The target is an HTH merR-type domain-containing protein from Pseudomonadota.

Target sequence: MKIGELAERTGLTPSRIRFYERIGLLTVVEREANGYRTYPPEAVTVLDLITAAQKADFSLDEIRMLIPSDFAQWQCGSLLDALCRKLRDIEALEARLARSKAHVVSLIAGIGVKPDTVDCATNAKWLLSQIEPGSAKSAEDPAADWHDEPLVHRTPRS

Starting minibinder: SYTPEQRIGLEAARRALAAAPPGTEIEDIADTAYEYIDRVAAEDSDETILLIYDYAGEFVVELRNQ

Predicted complex (target, then binder):
């Protein structure tokens, strides 16, 4: 088939298809006697896989490692392993974002209960020192004594 | 005025149309334009190359219709 039909069947632009060919992700291309490109039916499958991987937030470099240069030797086990690794990476990012959210929530709550006798910068410095697991409670920060138990709104849940 | 990527895309499209035999399909004209871009922008980033390809494809259609 020509690139126009391939584009229609895959939902891609001809430019995008040619780009995948240039960077070596699409290698199943044939030439007519006049030198123009034609694409076998396997090109649809390869392009659908590339599209699905990009939708799953795989980079082009990651996709290159997933898709074999010889599509006939494709193994479902290696795709499953790559998807499982990507899922773990996503889960790790979610956990990091959840911790960052909790830190910001704690800072907001600590600002809301600041004593009038403590300036904003001193209170913020103390609060930041309390959040990192490796920093431990700073014994030299006298502001630590004024932070009572959080009253309300300190641990929002999804 | 055109951006540098637009200028390369336009030149690629002009060359492809000028080289195409009468009755050449627009897809094959675009393919010729992409091969020119591969030569002249060989050291550009993948993101830049994709942008130039998009412009060239649009210019082939525009110039063919005019």
């Amino acid at each position: 088939m020509k690139i126009g039909e391939l584009a229609e069947r895959t939902g891609l632009t001809p430019s995008r298809i040619r780009f995948y060919e240039r960077i070596g992700l699409l290698t199943v291309v044939e030439r007519e006697a006049n030198g123009y490109r034609t694409y076998p039916p396997e090109a649809v499958t390869v392009l659908d896989l590339i599209t699905a991987a990009q939708k799953a937030d795989f980079s082009l470099d990651e996709i290159r490692m997933l898709i074999p240069s010889d599509f006939a030797q494709w193994q479902c086990g290696s795709l499953l392993d790559a998807l499982c690794r990507k899922l773990r990476d996503i889960e790790a990012l979610e956990a990091r974002l959840a911790r960052s959210k909790a830190h910001v929530v704690s800072l907001i709550a600590g600002i809301g209960v600041k004593p009038d006798t403590v300036d904003c910068a001193t209170n913020a410095k103390w609060l930041l020192s309390q959040i990192e697991p490796g920093s431990a409670k700073s014994a030299e920060d006298p502001a630590a004594d004024w932070h009572d138990e959080p009253l309300v709104h300190r641990t929002p849940r999804s | 005025s055109y951006t540098p990527e637009q200028r390369i895309g336009l030149e690629a499209a002009r060359r492809a149309l000028a080289a195409a035999p009468p009755g050449t399909e627009i897809e094959d004209i675009a393919d010729t334009a992409y091969e020119y871009i591969d030569r002249v922008a060989a050291e550009d980033s993948d993101e830049t190359i994709l942008l130039i390809y998009d412009y060239a494809g649009e210019f082939v259609v525009e110039l063919r219709n005019q």

All structures and outcomes here are computed, and none has been measured by experiment.

## Round 1: Asp46Leu

The interface after the binder mutation Asp46Leu is predicted to be less stable. Asp46, on helix 3, rests against target Phe19. Leucine might seem to suit that aromatic neighbor, but the variant has no reliable modeled placement, so contacts cannot explain the loss. The starting design remains the parent, the best design so far.

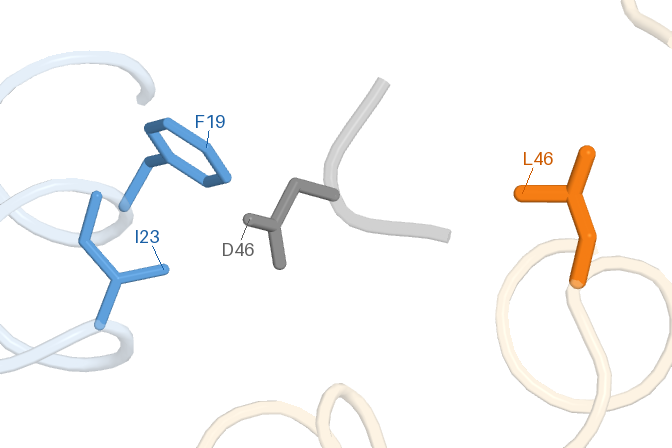
Asp46Leu is overlaid on the parent's pose near target Phe19 and Ile23, with the old side chain gray, the new one orange and target residues blue. In every panel, a dashed line is a polar contact in that particular model; some don't hold up in repeat predictions, and the text doesn't count them.

## Round 2: Asp31Glu and Tyr34Leu

Together, Asp31Glu and Tyr34Leu appear to strongly disfavor predicted binding. On helix 2, Asp31 forms a salt bridge with target Arg37, and Tyr34 lies against target Arg18. The new pose is uncertain; the longer acid, the missing ring or both could be responsible.

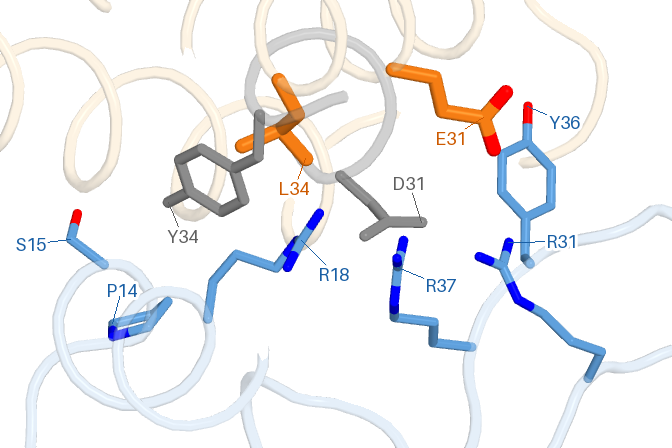
Asp31Glu and Tyr34Leu are overlaid on the parent's pose near target Arg18 and Arg37.

## Round 3: Asp31Thr and Asp46Thr

The Asp31Thr and Asp46Thr variant performs worse than the parent in the model. It finds no convincing pose. Neutral threonine cannot keep the salt bridge to target Arg37, although the change beside target Phe19 may also contribute.

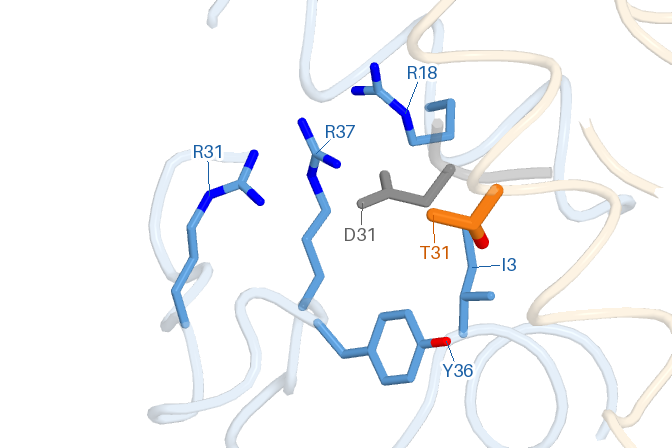
Asp31Thr is shown with target Arg18, Arg31 and Arg37.

## Round 4: Ile49Arg

The modeled complex suggests that Ile49Arg tightens binding. Ile49 touched target Arg22, whereas Arg49 lies against target Phe19, and the binder shifts. Binder Asp31 gains a salt bridge to target Arg18. Binder Asp46 gains one to target Arg64 but approaches the like charge of target Asp61. Contacts with target Lys2 and Tyr36 disappear. The benefit may come from this broader rearrangement, and the variant becomes the parent.

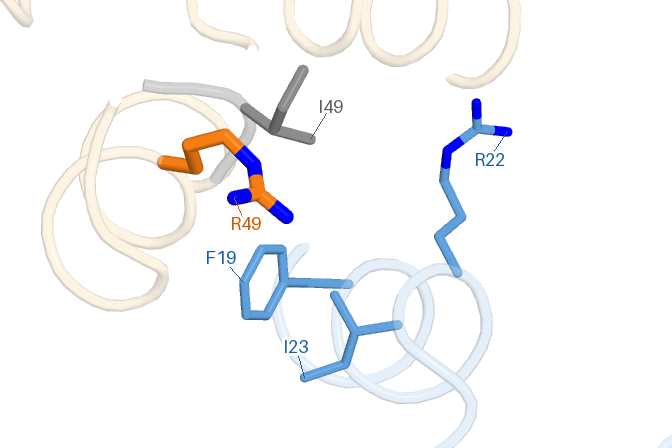
Ile49Arg is shown with target Phe19, Arg22 and Ile23.

## Round 5: Tyr53Ile

With Tyr53Ile installed, the design is expected to be a far inferior binder. On helix 3, Tyr53 presses against target Phe19 and Arg22 and hydrogen-bonds to the latter. Isoleucine has neither ring nor hydroxyl, which may be why no dependable pose emerges here.

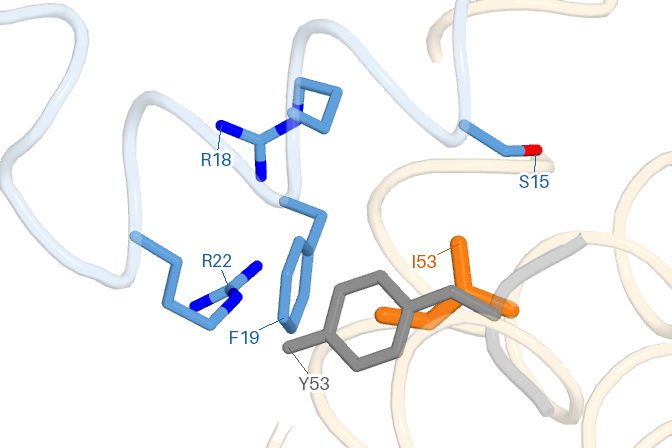
Tyr53Ile is shown with target Phe19 and Arg22.

## Round 6: Asp46Asn

For Asp46Asn, the verdict on predicted binding is steady. Asn46 keeps target Phe19, reaches target Leu60 and hydrogen-bonds to target Asp61, but gives up the salt bridge to target Arg64. Losing both a repulsion and an attraction plausibly evens out. The parent keeps Asp46.

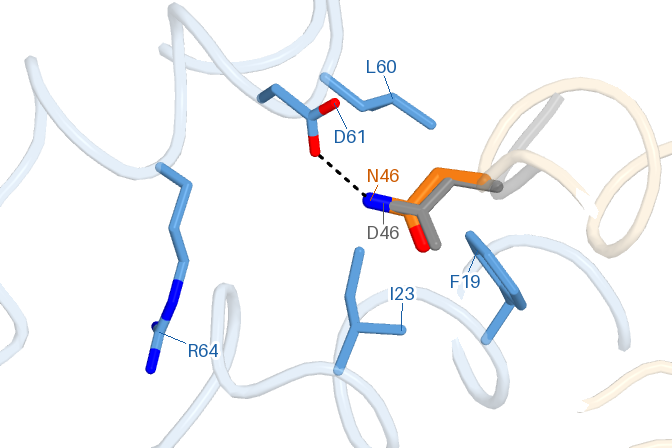
Asp46Asn is shown with target Leu60, Asp61 and Arg64.

## Round 7: Arg49Met and Tyr53Gln

After Arg49Met and Tyr53Gln, the interface is predicted to be much less stable. Both original residues touch target Phe19, so packing around that ring may suffer. There is no trustworthy pose, and the two effects cannot be separated.

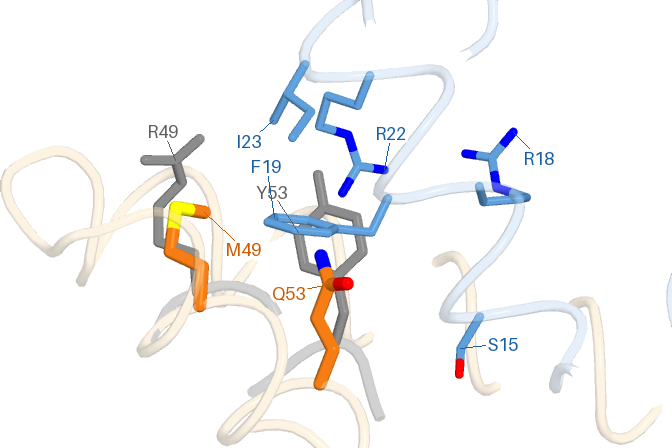
Arg49Met and Tyr53Gln are shown with target Phe19, Arg22 and Ile23.

## Round 8: Glu47Val and Tyr53Ile

As a pair, Glu47Val and Tyr53Ile appear binding-neutral in the model. Glu47 only grazed target Leu60, and Val47 makes no lasting contact. The binder shifts: Ile53 and Tyr34 both meet target Ser15 and Phe19, while Asp46 leaves its target partners. Binder Tyr34 may partly replace the lost ring. Only Val47 distinguishes this variant from round 5, yet its contacts do not explain the rescue. Neither mutation is kept.

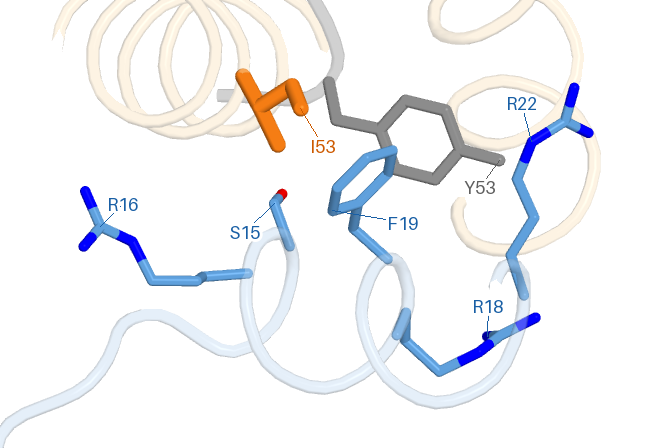
Tyr53Ile is shown with target Ser15, Phe19 and Arg22.

## Round 9: Tyr53Ser

Against the target, the Tyr53Ser variant is computed to perform far worse than the parent. Serine retains a hydroxyl but is probably too short to span target Phe19 and Arg22 as tyrosine does. Its placement remains unresolved.

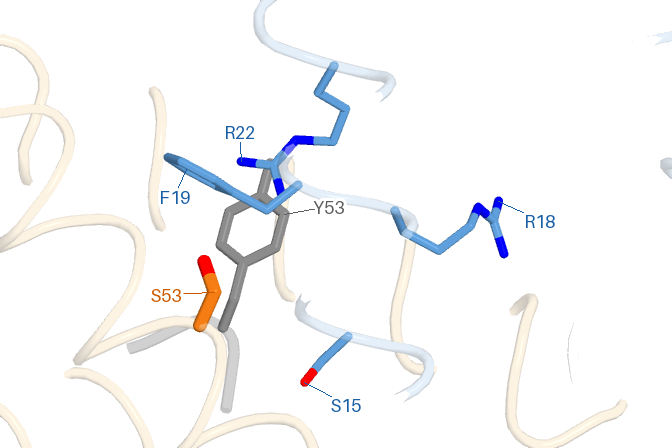
Tyr53Ser is shown with target Phe19 and Arg22.

## Round 10: Glu35Asn and Tyr53Gln

Modeling suggests that Glu35Asn with Tyr53Gln greatly loosens binding. No clear pose results. Glu35 merely brushes target Arg22, so losing the tyrosine's packing is the likelier cause, though neither mutation is tested alone.

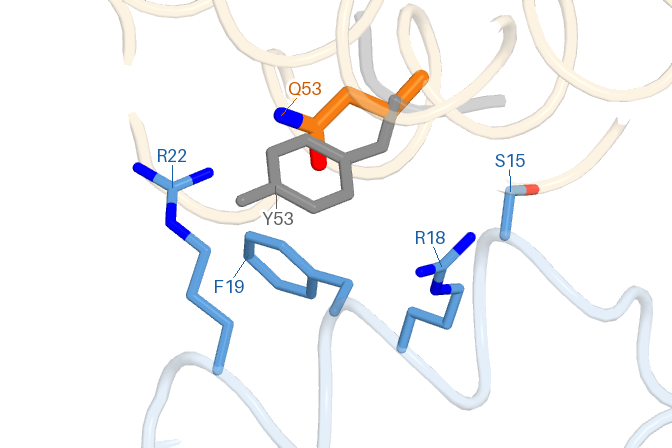
Tyr53Gln is shown with target Phe19 and Arg22.

## Round 11: Tyr53Asp

Carrying Tyr53Asp, the design is predicted to be a much poorer binder. Aspartate could in principle pair with target Arg22, but no credible pose appears. A short acid is probably a poor replacement for a ring against target Phe19.

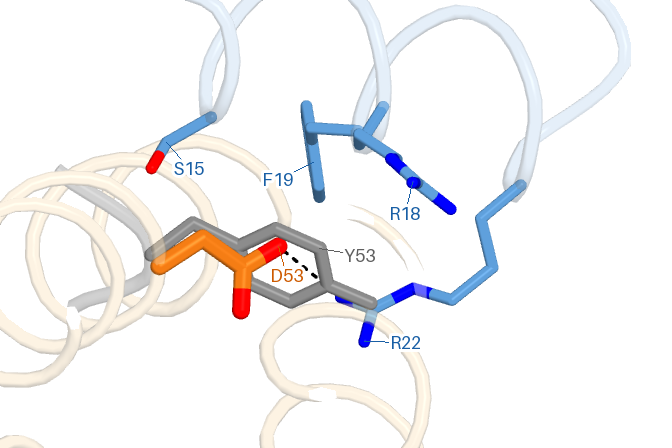
Tyr53Asp is shown with target Arg18, Phe19 and Arg22.

## Round 12: Glu27Asp and Asp38Gln

For Glu27Asp with Asp38Gln, predicted binding is sharply worsened. In the parent, these helix 2 acids form salt bridges with target Arg37 and Arg22, respectively. Shortening one and neutralizing the other could disrupt both links, but the new geometry is too uncertain to confirm this.

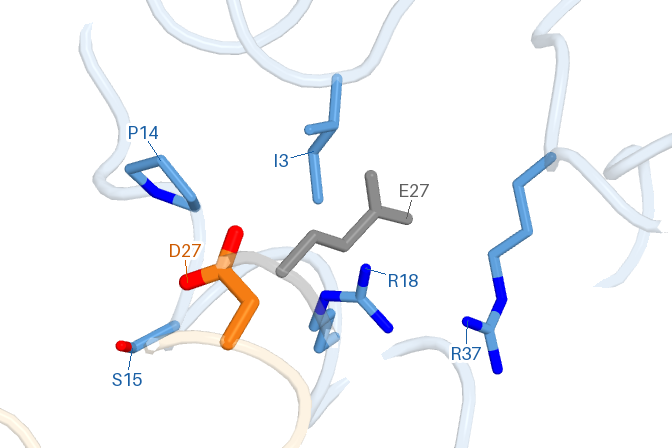
Glu27Asp is shown with target Arg18 and Arg37.

## Round 13: Glu47Phe and Asp54Asn

The modeled interface after Glu47Phe and Asp54Asn is plausibly less stable. Asp54 hydrogen-bonds to target Thr13 and Ser15 and pairs with target Arg16, while Asn54 only skims all three. Phe47 finds no steady partner. Binder Tyr34 gains a hydrogen bond to target Ser15, but binder Asp46 loses its bridge to target Arg64. The lost polar contacts probably outweigh the gain.

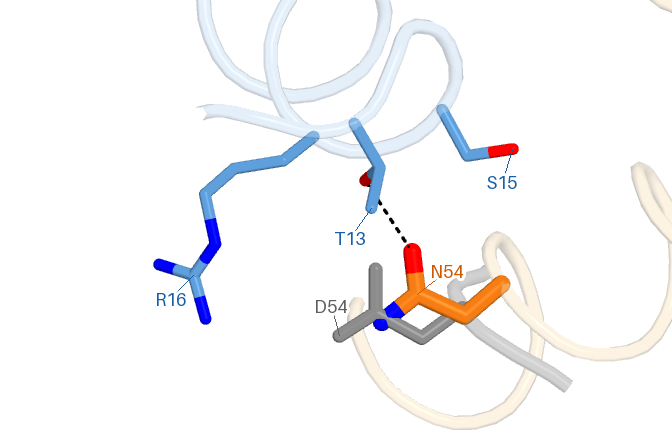
Asp54Asn is shown with target Thr13, Ser15 and Arg16.

## Round 14: Asp46Leu

Taken on its own, Asp46Leu appears to favor predicted binding. Leu46 sacrifices the bridge to target Arg64 but removes the repulsion with target Asp61, nestling against that residue and target Phe19, Ile23 and Leu60. Binder Glu47 now also lies against target Leu60 and hydrogen-bonds to its backbone. This variant becomes the parent.

The same mutation lost ground in round 1, and the only difference is Ile49Arg. The shift that came with Arg49 presumably brought position 46 within reach of the hydrophobic patch.

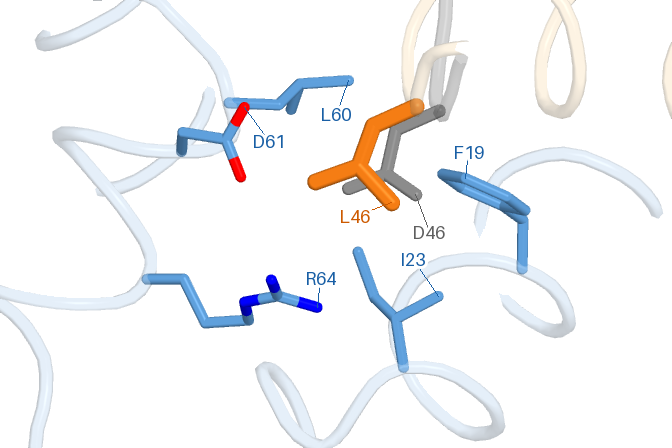
Asp46Leu is shown with target Phe19, Ile23, Leu60 and Asp61.

## Round 15: Asp31Gly and Gly57Ala

The Asp31Gly and Gly57Ala variant is predicted to perform far worse than the parent. Asp31 bridges target Arg18 and Arg37, while Gly57 hardly reaches target Ser15. Glycine at 31 forfeits both bridges and may loosen helix 2. Without a reliable pose, crowding by Ala57 cannot be excluded.

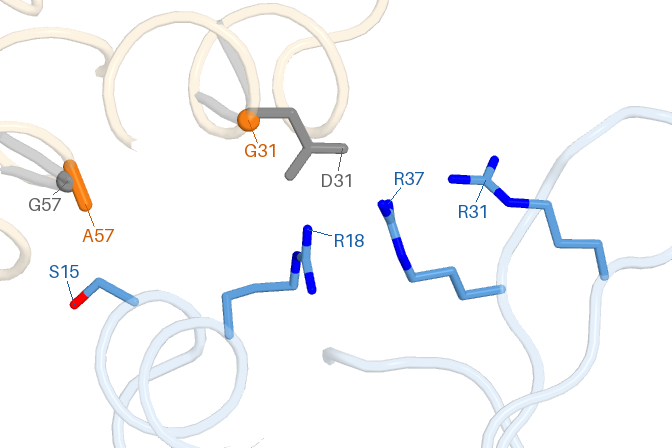
Asp31Gly and Gly57Ala are overlaid on the parent's pose near target Ser15, Arg18 and Arg37.

## Round 16: Glu35Asp and Leu50Met

The modeled complex suggests that Glu35Asp with Leu50Met tightens binding. Asp35 turns a glancing contact with target Arg22 into a salt bridge. Met50 keeps leucine's partners, target Arg16, Phe19 and Leu60, and its flexible chain may fit them better. Either could supply the gain, and both enter the new parent.

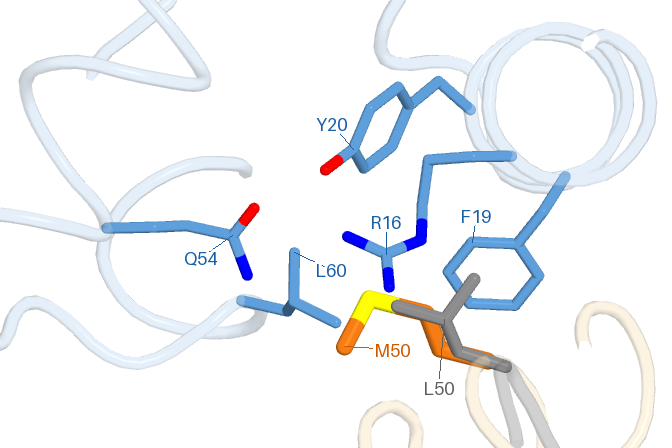
Leu50Met is shown with target Arg16, Phe19 and Leu60.

## Round 17: Asp54Glu

With Asp54Glu installed, the design is expected to be an equivalent binder. Glu54 preserves the salt bridge to target Arg16, lies along that residue and hydrogen-bonds to target Thr13. Binder Tyr34 and Met50 add contacts to target Ser15 and Tyr20, respectively. These extras bring no clear benefit, suggesting that charge matters more than length here. The parent keeps Asp54.

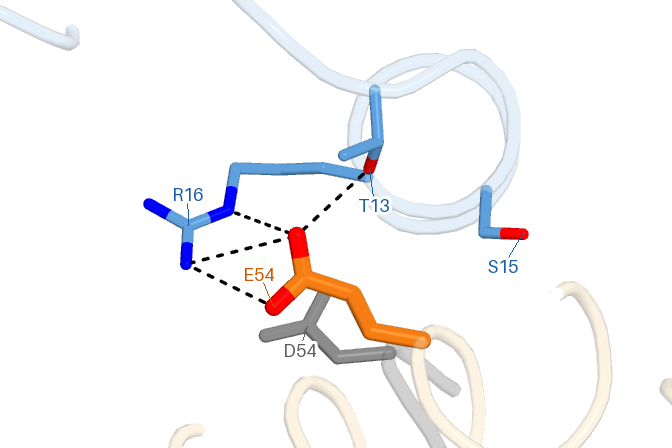
Asp54Glu is shown with target Thr13, Ser15 and Arg16.

## Round 18: Glu25Leu and Tyr53Glu

For Glu25Leu with Tyr53Glu, the computed verdict is much weaker binding. Glu25 sits in a loop, scarcely touching target Tyr36. Replacing the ring beside target Phe19 with a charge seems the larger disturbance, although the pose is uncertain and neither mutation is isolated. The parent stands.

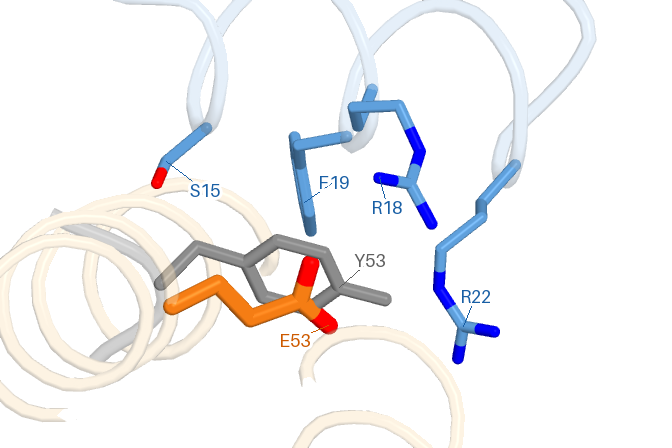
Tyr53Glu is shown with target Phe19 and Arg22.

## What this target wants

The best design carries Glu35Asp, Asp46Leu, Ile49Arg and Leu50Met. It has a confidently modeled interface and is predicted to bind far better than the start.

Final sequence: SYTPEQRIGLEAARRALAAAPPGTEIEDIADTAYDYIDRVAAEDSLETRMLIYDYAGEFVVELRNQ

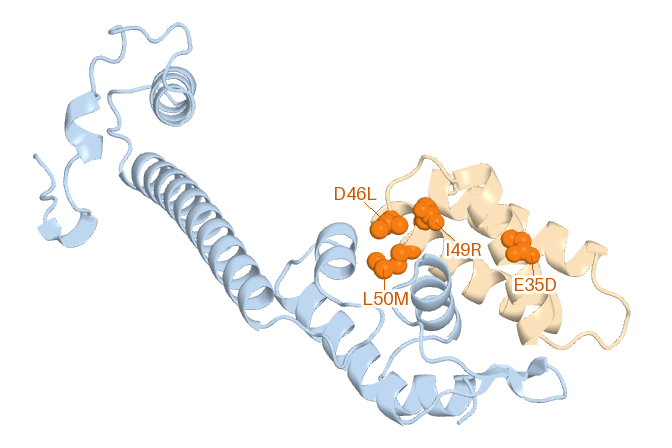
The final complex shows the target in pale blue and the binder in pale orange, with side chains that differ from the start as orange spheres.

On binder helix 2, the predictions favor acids facing the target's arginines: Asp31 for Arg18 and Arg37, and Asp35 and Asp38 for Arg22. Binder Tyr34 adds a ring against that same basic surface.

On helix 3, they favor packing around target Phe19, supplied by Arg49, Met50 and the aromatic Tyr53. With Arg49 present, hydrophobic Leu46 suits target Ile23 and Leu60. Binder Glu47 engages the backbone of target Leu60, and either acid at position 54 pairs with target Arg16.

The predictions argue against removing the charges at binder positions 31, 38 and 54, though that evidence comes from paired mutations. Most consistently, they disfavor small, polar or acidic replacements for Tyr53. Even isoleucine is tolerated there only alongside Glu47Val, in a shifted pose.